Redesigning a minibinder against a Bacteroidota sigma-70 factor

The starting design was a 64-residue minibinder whose three helices lay against a largely helical surface of its target, an RNA polymerase sigma-70 factor from Bacteroidota.

Target sequence: MLDDASLILQLNTGDKEAFETIYDRYSVDLYKFIFSRIRIKEISEEIVQEIFVSLWAKRESLKIASLSAYLFSASKYQILTYIRSDKVRKRYAAEFVLYLSGRHDNSIEEFINTSDLNSLIEKAITELPEKCQQVFRMSRFEHLTIKEIAERLNISTRTVENYITQSLRHLRLSLGEFLAFLLWLSIYNK

Starting binder sequence: MTVEELERRVDEILMKSDSSTNIIEDLVELLRLMIEFLKTYDGDNTDELFDAFDRTLPGIDVVL

The predicted pose of the binder on its target:
């Protein structure tokens, strides 16, 4: 199997097989990355398609040091652009503020009393179930792929994906609640 | 800080495509930026505050 550097050089010459190899190598992982953030199948598929259409269109002039970095950066750009233009996703902050208004829980006050945001994030990570935390750290700190994690832990790639999804959901809630509480204080406590 | 300046600075954090920064560092930078915005926000329009939050919360999703 050719490495990415060789594929980039062949792509630059218009080699259709190199393009197809890049697509086969990355398309599923890009889709999963995008879908985990947008949660709409058709739009996620359209974004993956657009990324590869653009890659082919620019193939001869493109100078890429890392194929993976390029494709995932293009994905991040498209995700952000879509979320900001999609008015259906508005008002998440209002929903969190209403949720907090119905609670009397000291856990959020502990976050505010923390002077070190690193500690706040690390606490959220340590609150994950043991397997979720292990997989999350392997993925984000050790930079292991889903396949590498699955192999090392002797579990299926689907199980690894489920642990990552569970981890991201918890972290999103924890950090979102912190920001919503700051917003709530700004609105109601002058 | 204005909402436009907040959005621009969020974009800079998210679009560091050439940097393999620690995910915690990126999250800290986002949280610190939002805190800075809230401390310096001088208006009294709650809709503007909600809009700023709705524009920055997806940044957490992108970093994660």
């Amino acid at each position: 199997m050719l490495d990415d550097a060789s594929l980039i050089l062949q792509l630059n010459t218009g080699d259709k097989e190199a393009f197809e190899t890049i697509y086969d190598r990355y398309s599923v992982d890009l889709y999963k990355f995008i879908f985990s953030r947008i949660r709409i199948k058709e739009i996620s598929e359209e974004i993956v398609q657009e990324i590869f259409v653009s890659l082919w269109a620019k193939r001869e002039s493109l100078k890429i040091a890392s194929l993976s970095a390029y494709l995932f950066s293009a994905s991040k750009y498209q995700i952000l652009t879509y979320i900001r233009s999609d008015k259906v996703r508005k008002r998440y902050a209002a929903e969190f503020v209403l949720y907090l208004s119905g609670r009397h829980d000291n856990s959020i006050e502990e976050f505010i009393n923390t002077s070190d945001l690193n500690s706040l994030i690390e606490k959220a990570i340590t609150e994950l179930p043991e397997k979720c935390q292990q997989v999350f750290r392997m993925s984000r700190f050790e930079h292991l792929t889903i396949k590498e994690i699955a192999e090392r832990l002797n579990i299926s790639t689907r199980t690894v994906e489920n642990y990552i999804t569970q981890s991201l959901r918890h972290l999103r809630l924890s950090l979102g609640e912190f920001l919503a509480f700051l917003l709530w204080l700004s609105i109601y406590n002058k | 800080m204005t909402v436009e300046e907040l959005e621009r600075r969020v974009d800079e954090i998210l679009m560091k495509s050439d940097s393999s920064t620690n995910i915690i560092e990126d999250l800290v930078e986002l949280l610190r930026l939002m805190i800075e915005f809230l401390k310096t926000y001088d208006g009294d329009n709650t809709d503007e505050l909600f809009d700023a939050f709705d524009r920055t919360l997806p940044g957490i999703d992108v970093v994660l």

Helix 1 of the binder set L14 and M15 against target L80, while its E7 and D11 formed salt bridges with target R84. Helix 2 laid a nonpolar stripe, including I24, L27, V28, L31 and I35, along target L117, I121 and their neighbors. In helix 3, binder F50, F53 and I60 covered the target stretch from L175 to I187, and at the end of the chain binder L64 rested on target L171 and R172. Nothing was measured in a laboratory: every structure and outcome here was computed.

Trial 1. L14->R + D54->E was predicted to bind about as well as the starting design, which was retained. Binder L14 had leaned on target L80, and binder D54 had hydrogen-bonded to the backbone of target Y92 and A93. Neither replacement found a stable partner. The binder shifted, giving up its salt bridges to target R84 and picking up contacts with target H143, I112 and E109, so the gains may have offset the losses.

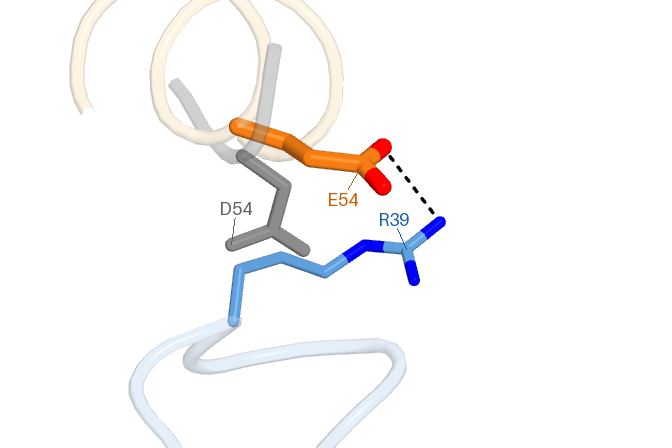
Binder D54->E near target R39, with the old binder overlaid on the new pose, the old side chain in gray, the new one in orange and the target residue in blue. These views use one predicted model apiece and draw its polar contacts as dashes; the text counts only contacts that most of the models share.

Trial 2. L64->W was computed to be strongly unfavorable and was dropped. The binder's terminal leucine had nestled against target L171 and R172, with its backbone hydrogen-bonded to target R37 and R140. With tryptophan there, the binder could no longer be placed reliably. The large, rigid indole probably did not fit the space the leucine had occupied.

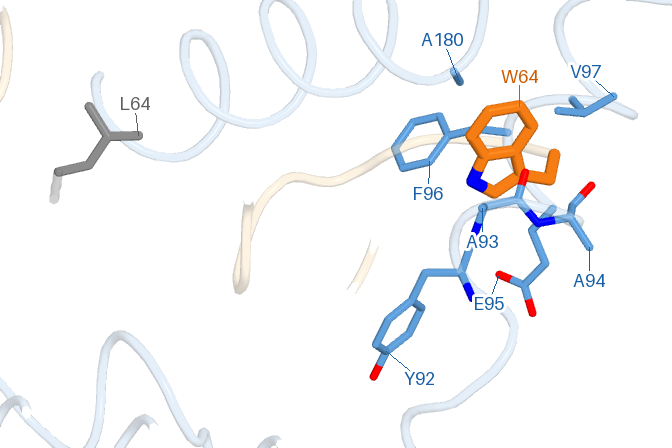
Binder L64->W, overlaid on the earlier pose, with target Y92, A93, F96 and A180.

Trial 3. With S19->E + R55->Y, the design was predicted to bind better, and it became the best design so far. Binder R55 had only grazed target R84, a like charge, whereas the tyrosine lay against that arginine and hydrogen-bonded to it through both side chain and backbone. Binder E7 lost its hold on the same arginine, and binder position 19 had no consistent contact before or after. Replacing a repulsive charge with an aromatic partner is a plausible explanation, but the two changes were not tested apart.

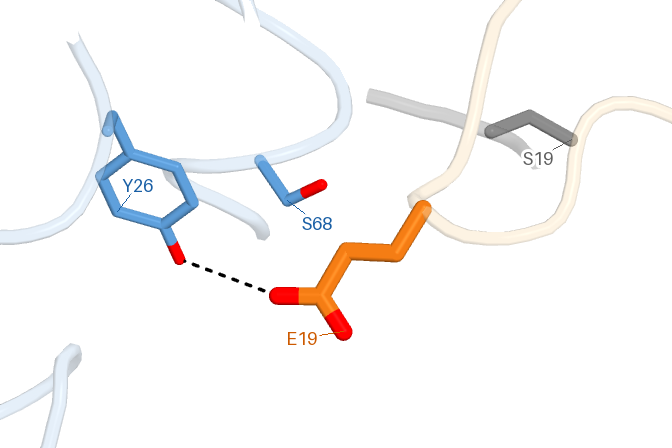
Binder S19->E with target Y26 and S68, the old binder overlaid on the new pose.

Trial 4. D18->I + V28->F made no appreciable difference to predicted binding and was not kept. In the binder's loop, D18 had hardly reached target A69, and the isoleucine settled against target S73, K76 and Y77. Binder V28 had touched target L117, N118 and I121, of which the bulkier phenylalanine kept only L117. Better packing at one site may have cancelled poorer packing at the other.

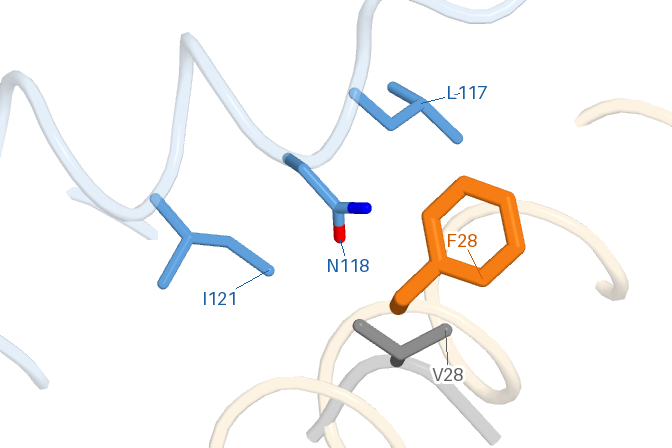
Binder V28->F beside target L117, N118 and I121.

Trial 5. L57->E was predicted to bind far worse, so the leucine stayed. In the best design so far it had rested on the ring of target F96, and the glutamate variant had no dependable pose. The likely cost was that of burying a carboxylate, which sheds its water reluctantly, against a nonpolar surface.

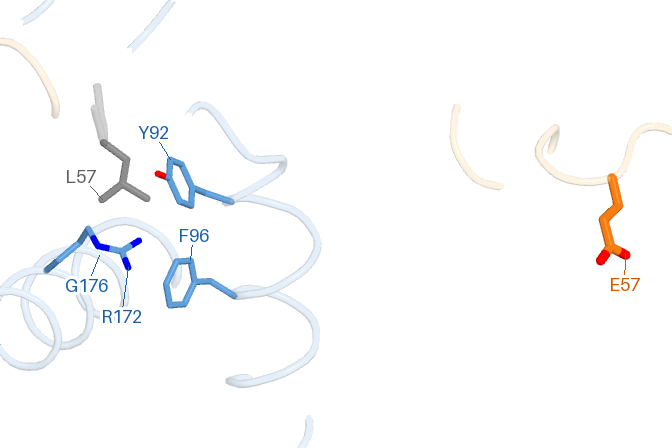
Binder L57->E, overlaid on the earlier pose, among target Y92, F96, R172 and G176.

Trial 6. P58->D was computed to be favorable and was carried forward. The proline had sat against target I83, while the aspartate formed a salt bridge with target R89. Nearby, binder Y55 gained packing with target L80, and binder T56 with target L179. This single change earned the credit, though it could have acted in two ways: by pairing with a positive charge, or by restoring to helix 3 the backbone amide hydrogen that proline lacks.

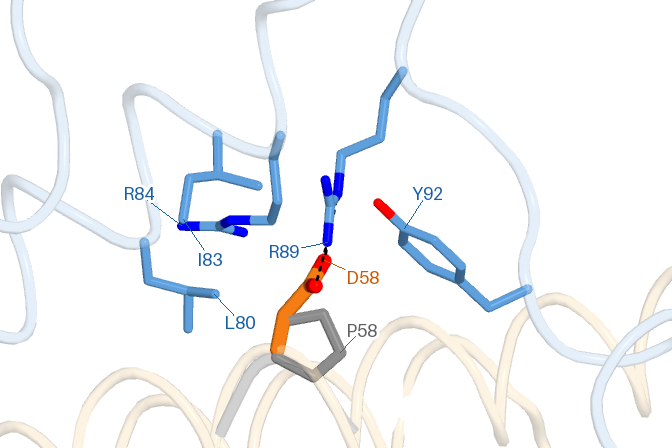
Binder P58->D with target L80, I83, R84, R89 and Y92.

Trial 7. R32->K was computed to be neutral, and the arginine remained. It had only skimmed target T114 and L117, and the lysine made firmer contact with L117. Exchanging one long, positive side chain for another apparently mattered little at so lightly engaged a position.

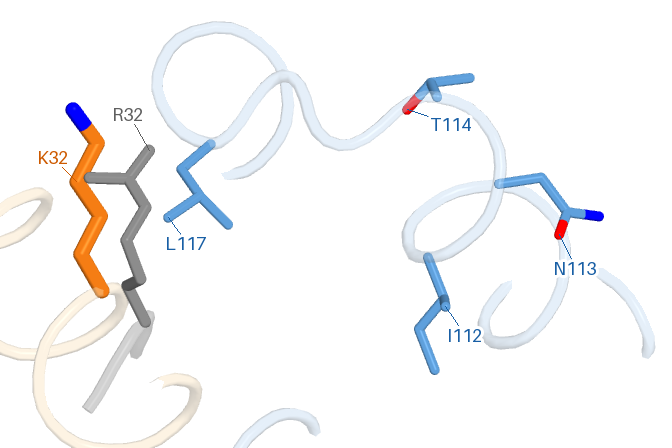
Binder R32->K near target I112, N113, T114 and L117.

Trial 8. K16->E left predicted binding about where it was and was not adopted. The backbone of binder K16 had hydrogen-bonded to target S73. The glutamate held no lasting contact, but binder S17 took over that bond and binder D26 formed a salt bridge with target K76. The charge reversal was probably tolerated because the original contact had not used the side chain.

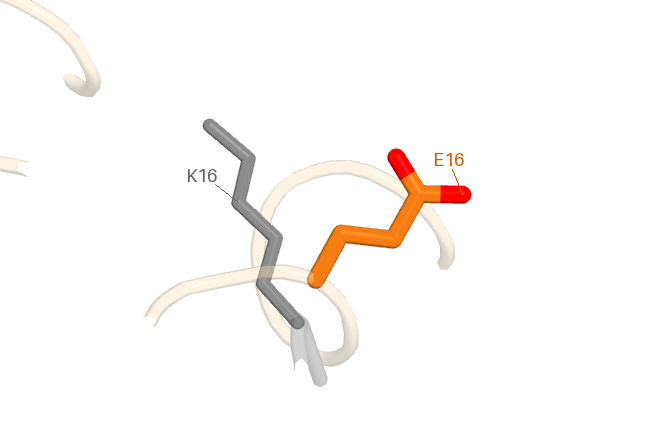
Binder K16->E, with no target residue close enough to be drawn.

Trial 9. For D54->E + D61->S, the computed effect was negligible, and neither change was kept. Binder D54 had paired with target R91 and hydrogen-bonded to the backbone of target Y92 and A93, whereas the longer glutamate merely leaned on target K90. At binder position 61, serine replaced a salt bridge to target R172 with a hydrogen bond. These salt bridges seem to have contributed little, as is common for ion pairs that compete with water.

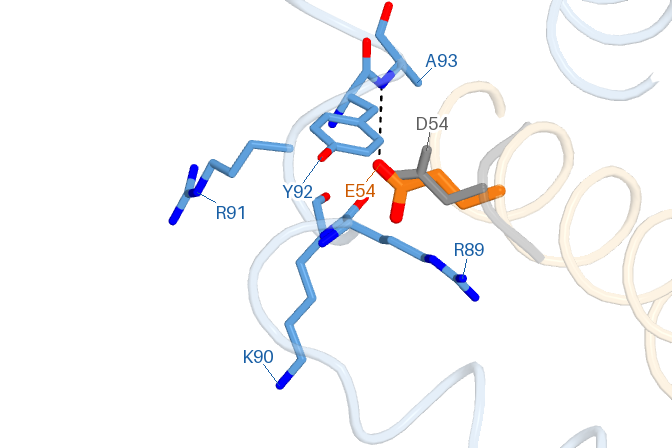
Binder D54->E alongside target R89, K90, R91, Y92 and A93.

Trial 10. V10->S + L38->H was predicted to bind much like the best design so far, which stood. Binder position 10 was only at the fringe of the interface with either residue. Binder L38 had covered target L182 and L183; the histidine kept L182, reached target L185 and hydrogen-bonded to target S186. Binder E19 and M34 also gained contacts, while binder Y55 lost target L80. A polar ring seemed acceptable here, perhaps because a hydroxyl partner was at hand.

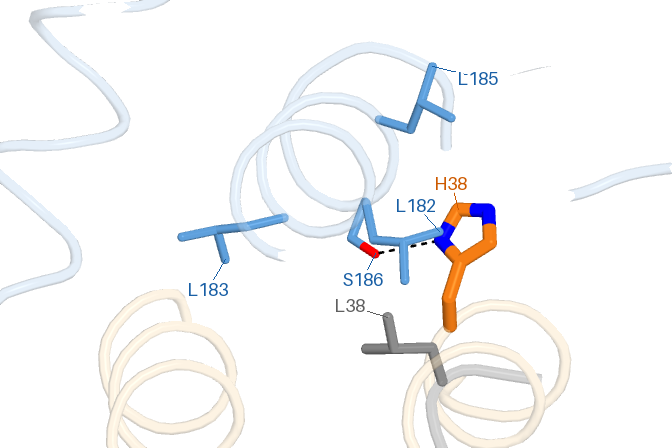
Binder L38->H against target L182, L183, L185 and S186.

Trial 11. I60->L had essentially no computed effect and was set aside. Both side chains lay against target L175 and L179. This leucine patch appeared to accept an aliphatic group of that size regardless of where it branched.

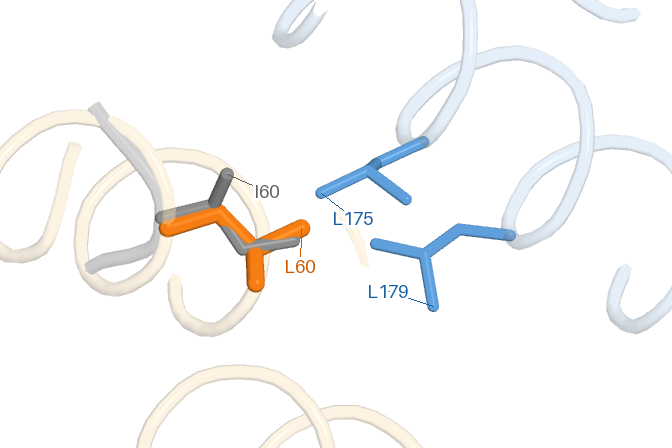
Binder I60->L with target L175 and L179.

Trial 12. D26->N + L31->M was predicted to bind neither better nor worse and was not retained. Binder position 26 lost its marginal contact with target K76. The methionine preserved the leucine's packing against target L117, I121, F178 and L179 and added L175, but binder T56 and I60 lost their contacts with that patch. The flexible side chain seems to have redistributed the packing without improving it.

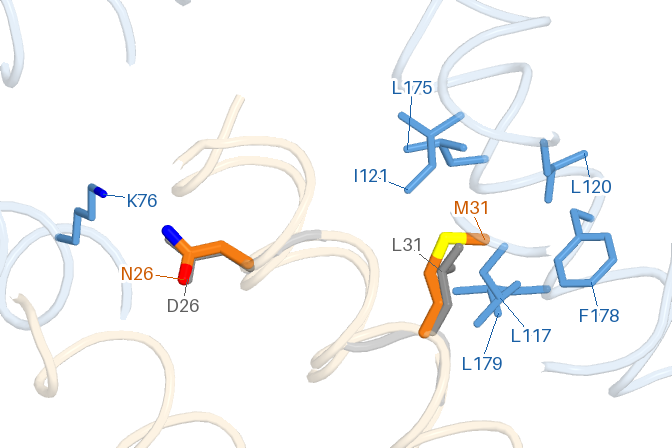
Binder L31->M and D26->N with target K76, L117, I121, L175, F178 and L179.

Trial 13. The combination V10->L + F50->L + V62->W was computed to be very unfavorable and was discarded. The binder took up a different pose. Its F50 had packed against target A93, L183 and I187, yet the leucine there had no persistent contact, and binder position 10 moved from near target L80 onto target L183, W184 and I187. Binder position 62 left target K76 and I79 for F141. Losing one aromatic ring, forcing another into a valine's space, or both could have upset the fit, but no change was isolated.

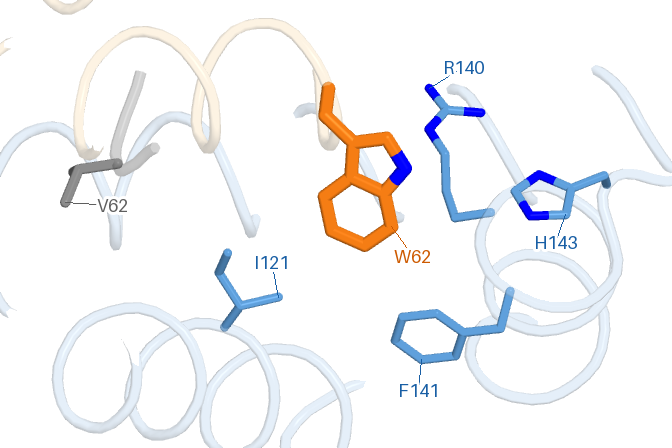
Binder V62->W with target I121, R140, F141 and H143, the old binder overlaid on the new pose.

Trial 14. After K39->Y, predicted binding was about the same, so the lysine was kept. Neither residue engaged the target consistently, which probably explains the indifference. A new contact between binder F50 and target R91 brought no evident benefit.

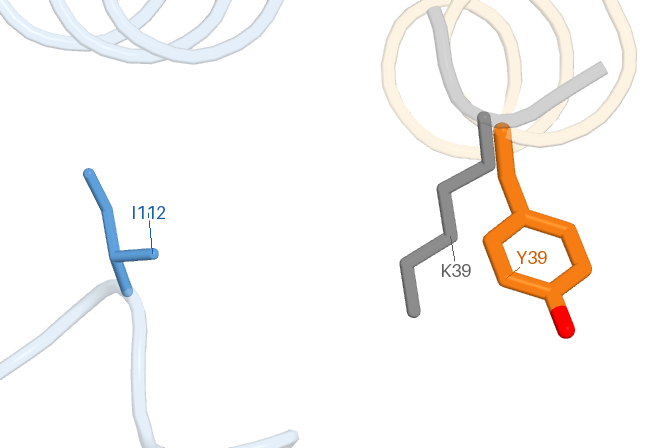
Binder K39->Y near target I112.

Trial 15. A variant carrying E19->A + F53->H + L57->S was predicted to bind much worse and went no further. No trustworthy pose emerged. Binder E19 had lacked a regular partner, but binder F53 had been surrounded by target Y92, A93, F96, L179, A180 and L183, and binder L57 had touched target F96 and R172. Making both hydrophobic residues polar probably undid the center of the interface. That agreed with trial 5, although the share of each change could not be separated.

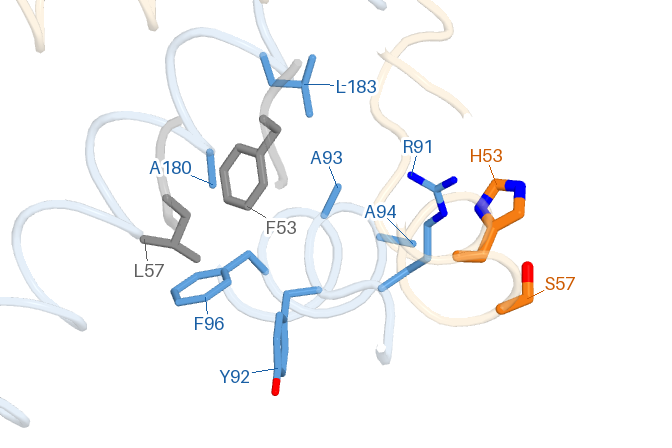
Binder F53->H and L57->S, overlaid on the earlier pose, with target Y92, A93, F96, A180 and L183.

Trial 16. L57->D + L64->D was computed to be highly unfavorable and was rejected. Binder L57 had packed against target F96 and R172, and binder L64 against target L171 and R172; with the aspartates, the binder's placement became uncertain. An arginine might look like an invitation for an acid, but the leucines were probably covering its aliphatic stem and the nonpolar residues beside it, which short carboxylates would do poorly.

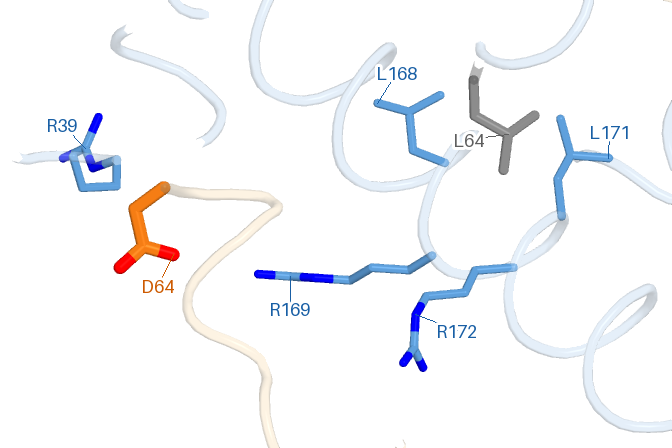
Binder L64->D, overlaid on the earlier pose, near target R39, L168, R169, L171 and R172.

Trial 17. M34->Y + E48->D + D61->S was predicted to bind better, and all three changes entered the best design so far. Binder M34 had touched target L179, and the tyrosine spanned both L179 and L182. Binder position 48 had no stable contact either way, and binder S61 again traded the salt bridge with target R172 for a hydrogen bond. Elsewhere, binder E7 returned to target R84 and binder Y55 left target L80. The tyrosine's broader coverage is an attractive explanation, since D61->S had been part of a neutral pair in trial 9, but none of the three was tried alone.

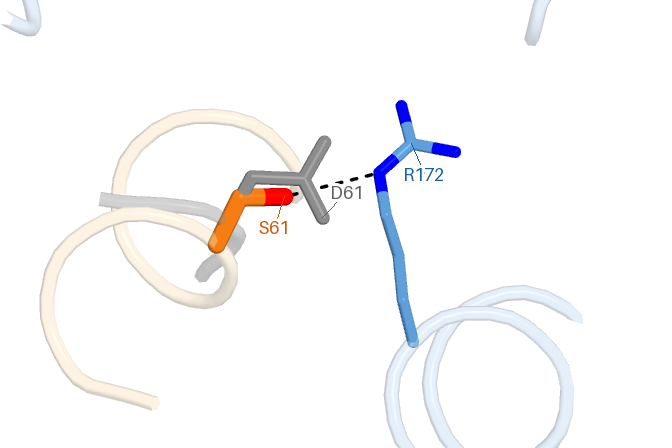
Binder D61->S next to target R172.

Trial 18. E19->Q + L31->V + Y34->H was computed to be unfavorable and was not carried forward. Each position gave something up: binder residue 19 lost the contact it had by then made with target A69, the shorter valine no longer reached target I121, and the histidine kept target L179 but lost L182. Binder I60 also came away from target L179, though binder L14 and F53 gained contacts. Thinner coverage of the hydrophobic face was the likely cause, without any one change being singled out.

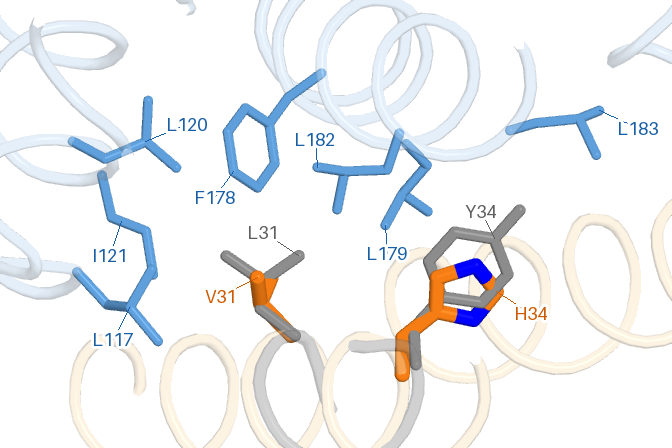
Binder L31->V and Y34->H with target L117, I121, F178, L179 and L182.

The best design overall came from trial 17. It carried S19->E + M34->Y + E48->D + R55->Y + P58->D + D61->S, had a confidently modelled interface, and was predicted to bind far better than the start.

Final binder sequence: MTVEELERRVDEILMKSDESTNIIEDLVELLRLYIEFLKTYDGDNTDDLFDAFDYTLDGISVVL

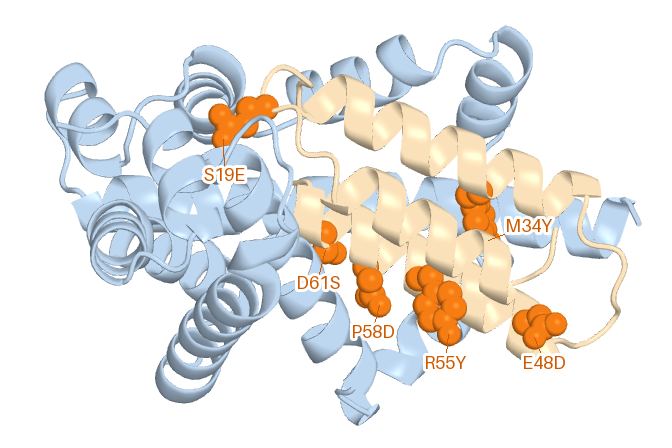
The whole final complex, with the target in pale blue, the binder in pale orange and the side chains that differ from the start as orange spheres.

The predictions favored a binder that kept the target's broad hydrophobic face covered. In the final model, binder I24, L27, V28, L31 and I35 lined the region around target L117 and I121, while binder F50, F53, L57 and I60 covered target Y92, A93, F96, L175, L179 and L183. Single changes gave the clearest support for leucine at binder positions 57 and 64. Combined changes suggested, less directly, phenylalanine at 50 and 53, tyrosine at 34, leucine or methionine at 31, and a compact valine at 62. Binder position 60 accepted either isoleucine or leucine.

Around that core, the predictions favored aspartate over proline at binder position 58, facing target R89. Tyrosine at binder position 55 and glutamate at 19 were favorable as a pair, although the tyrosine's contact with target R84 was no longer among those of the final model, where binder E7 and D11 paired with that arginine. Binder positions 16, 32 and 39 tolerated the substitutions tried, and 61 could meet target R172 with either aspartate or serine. What the predictions argued against was putting charged or polar residues at binder position 57, tryptophan at 64, or combinations that shrank the core side chains or made them polar, even with a target arginine close by.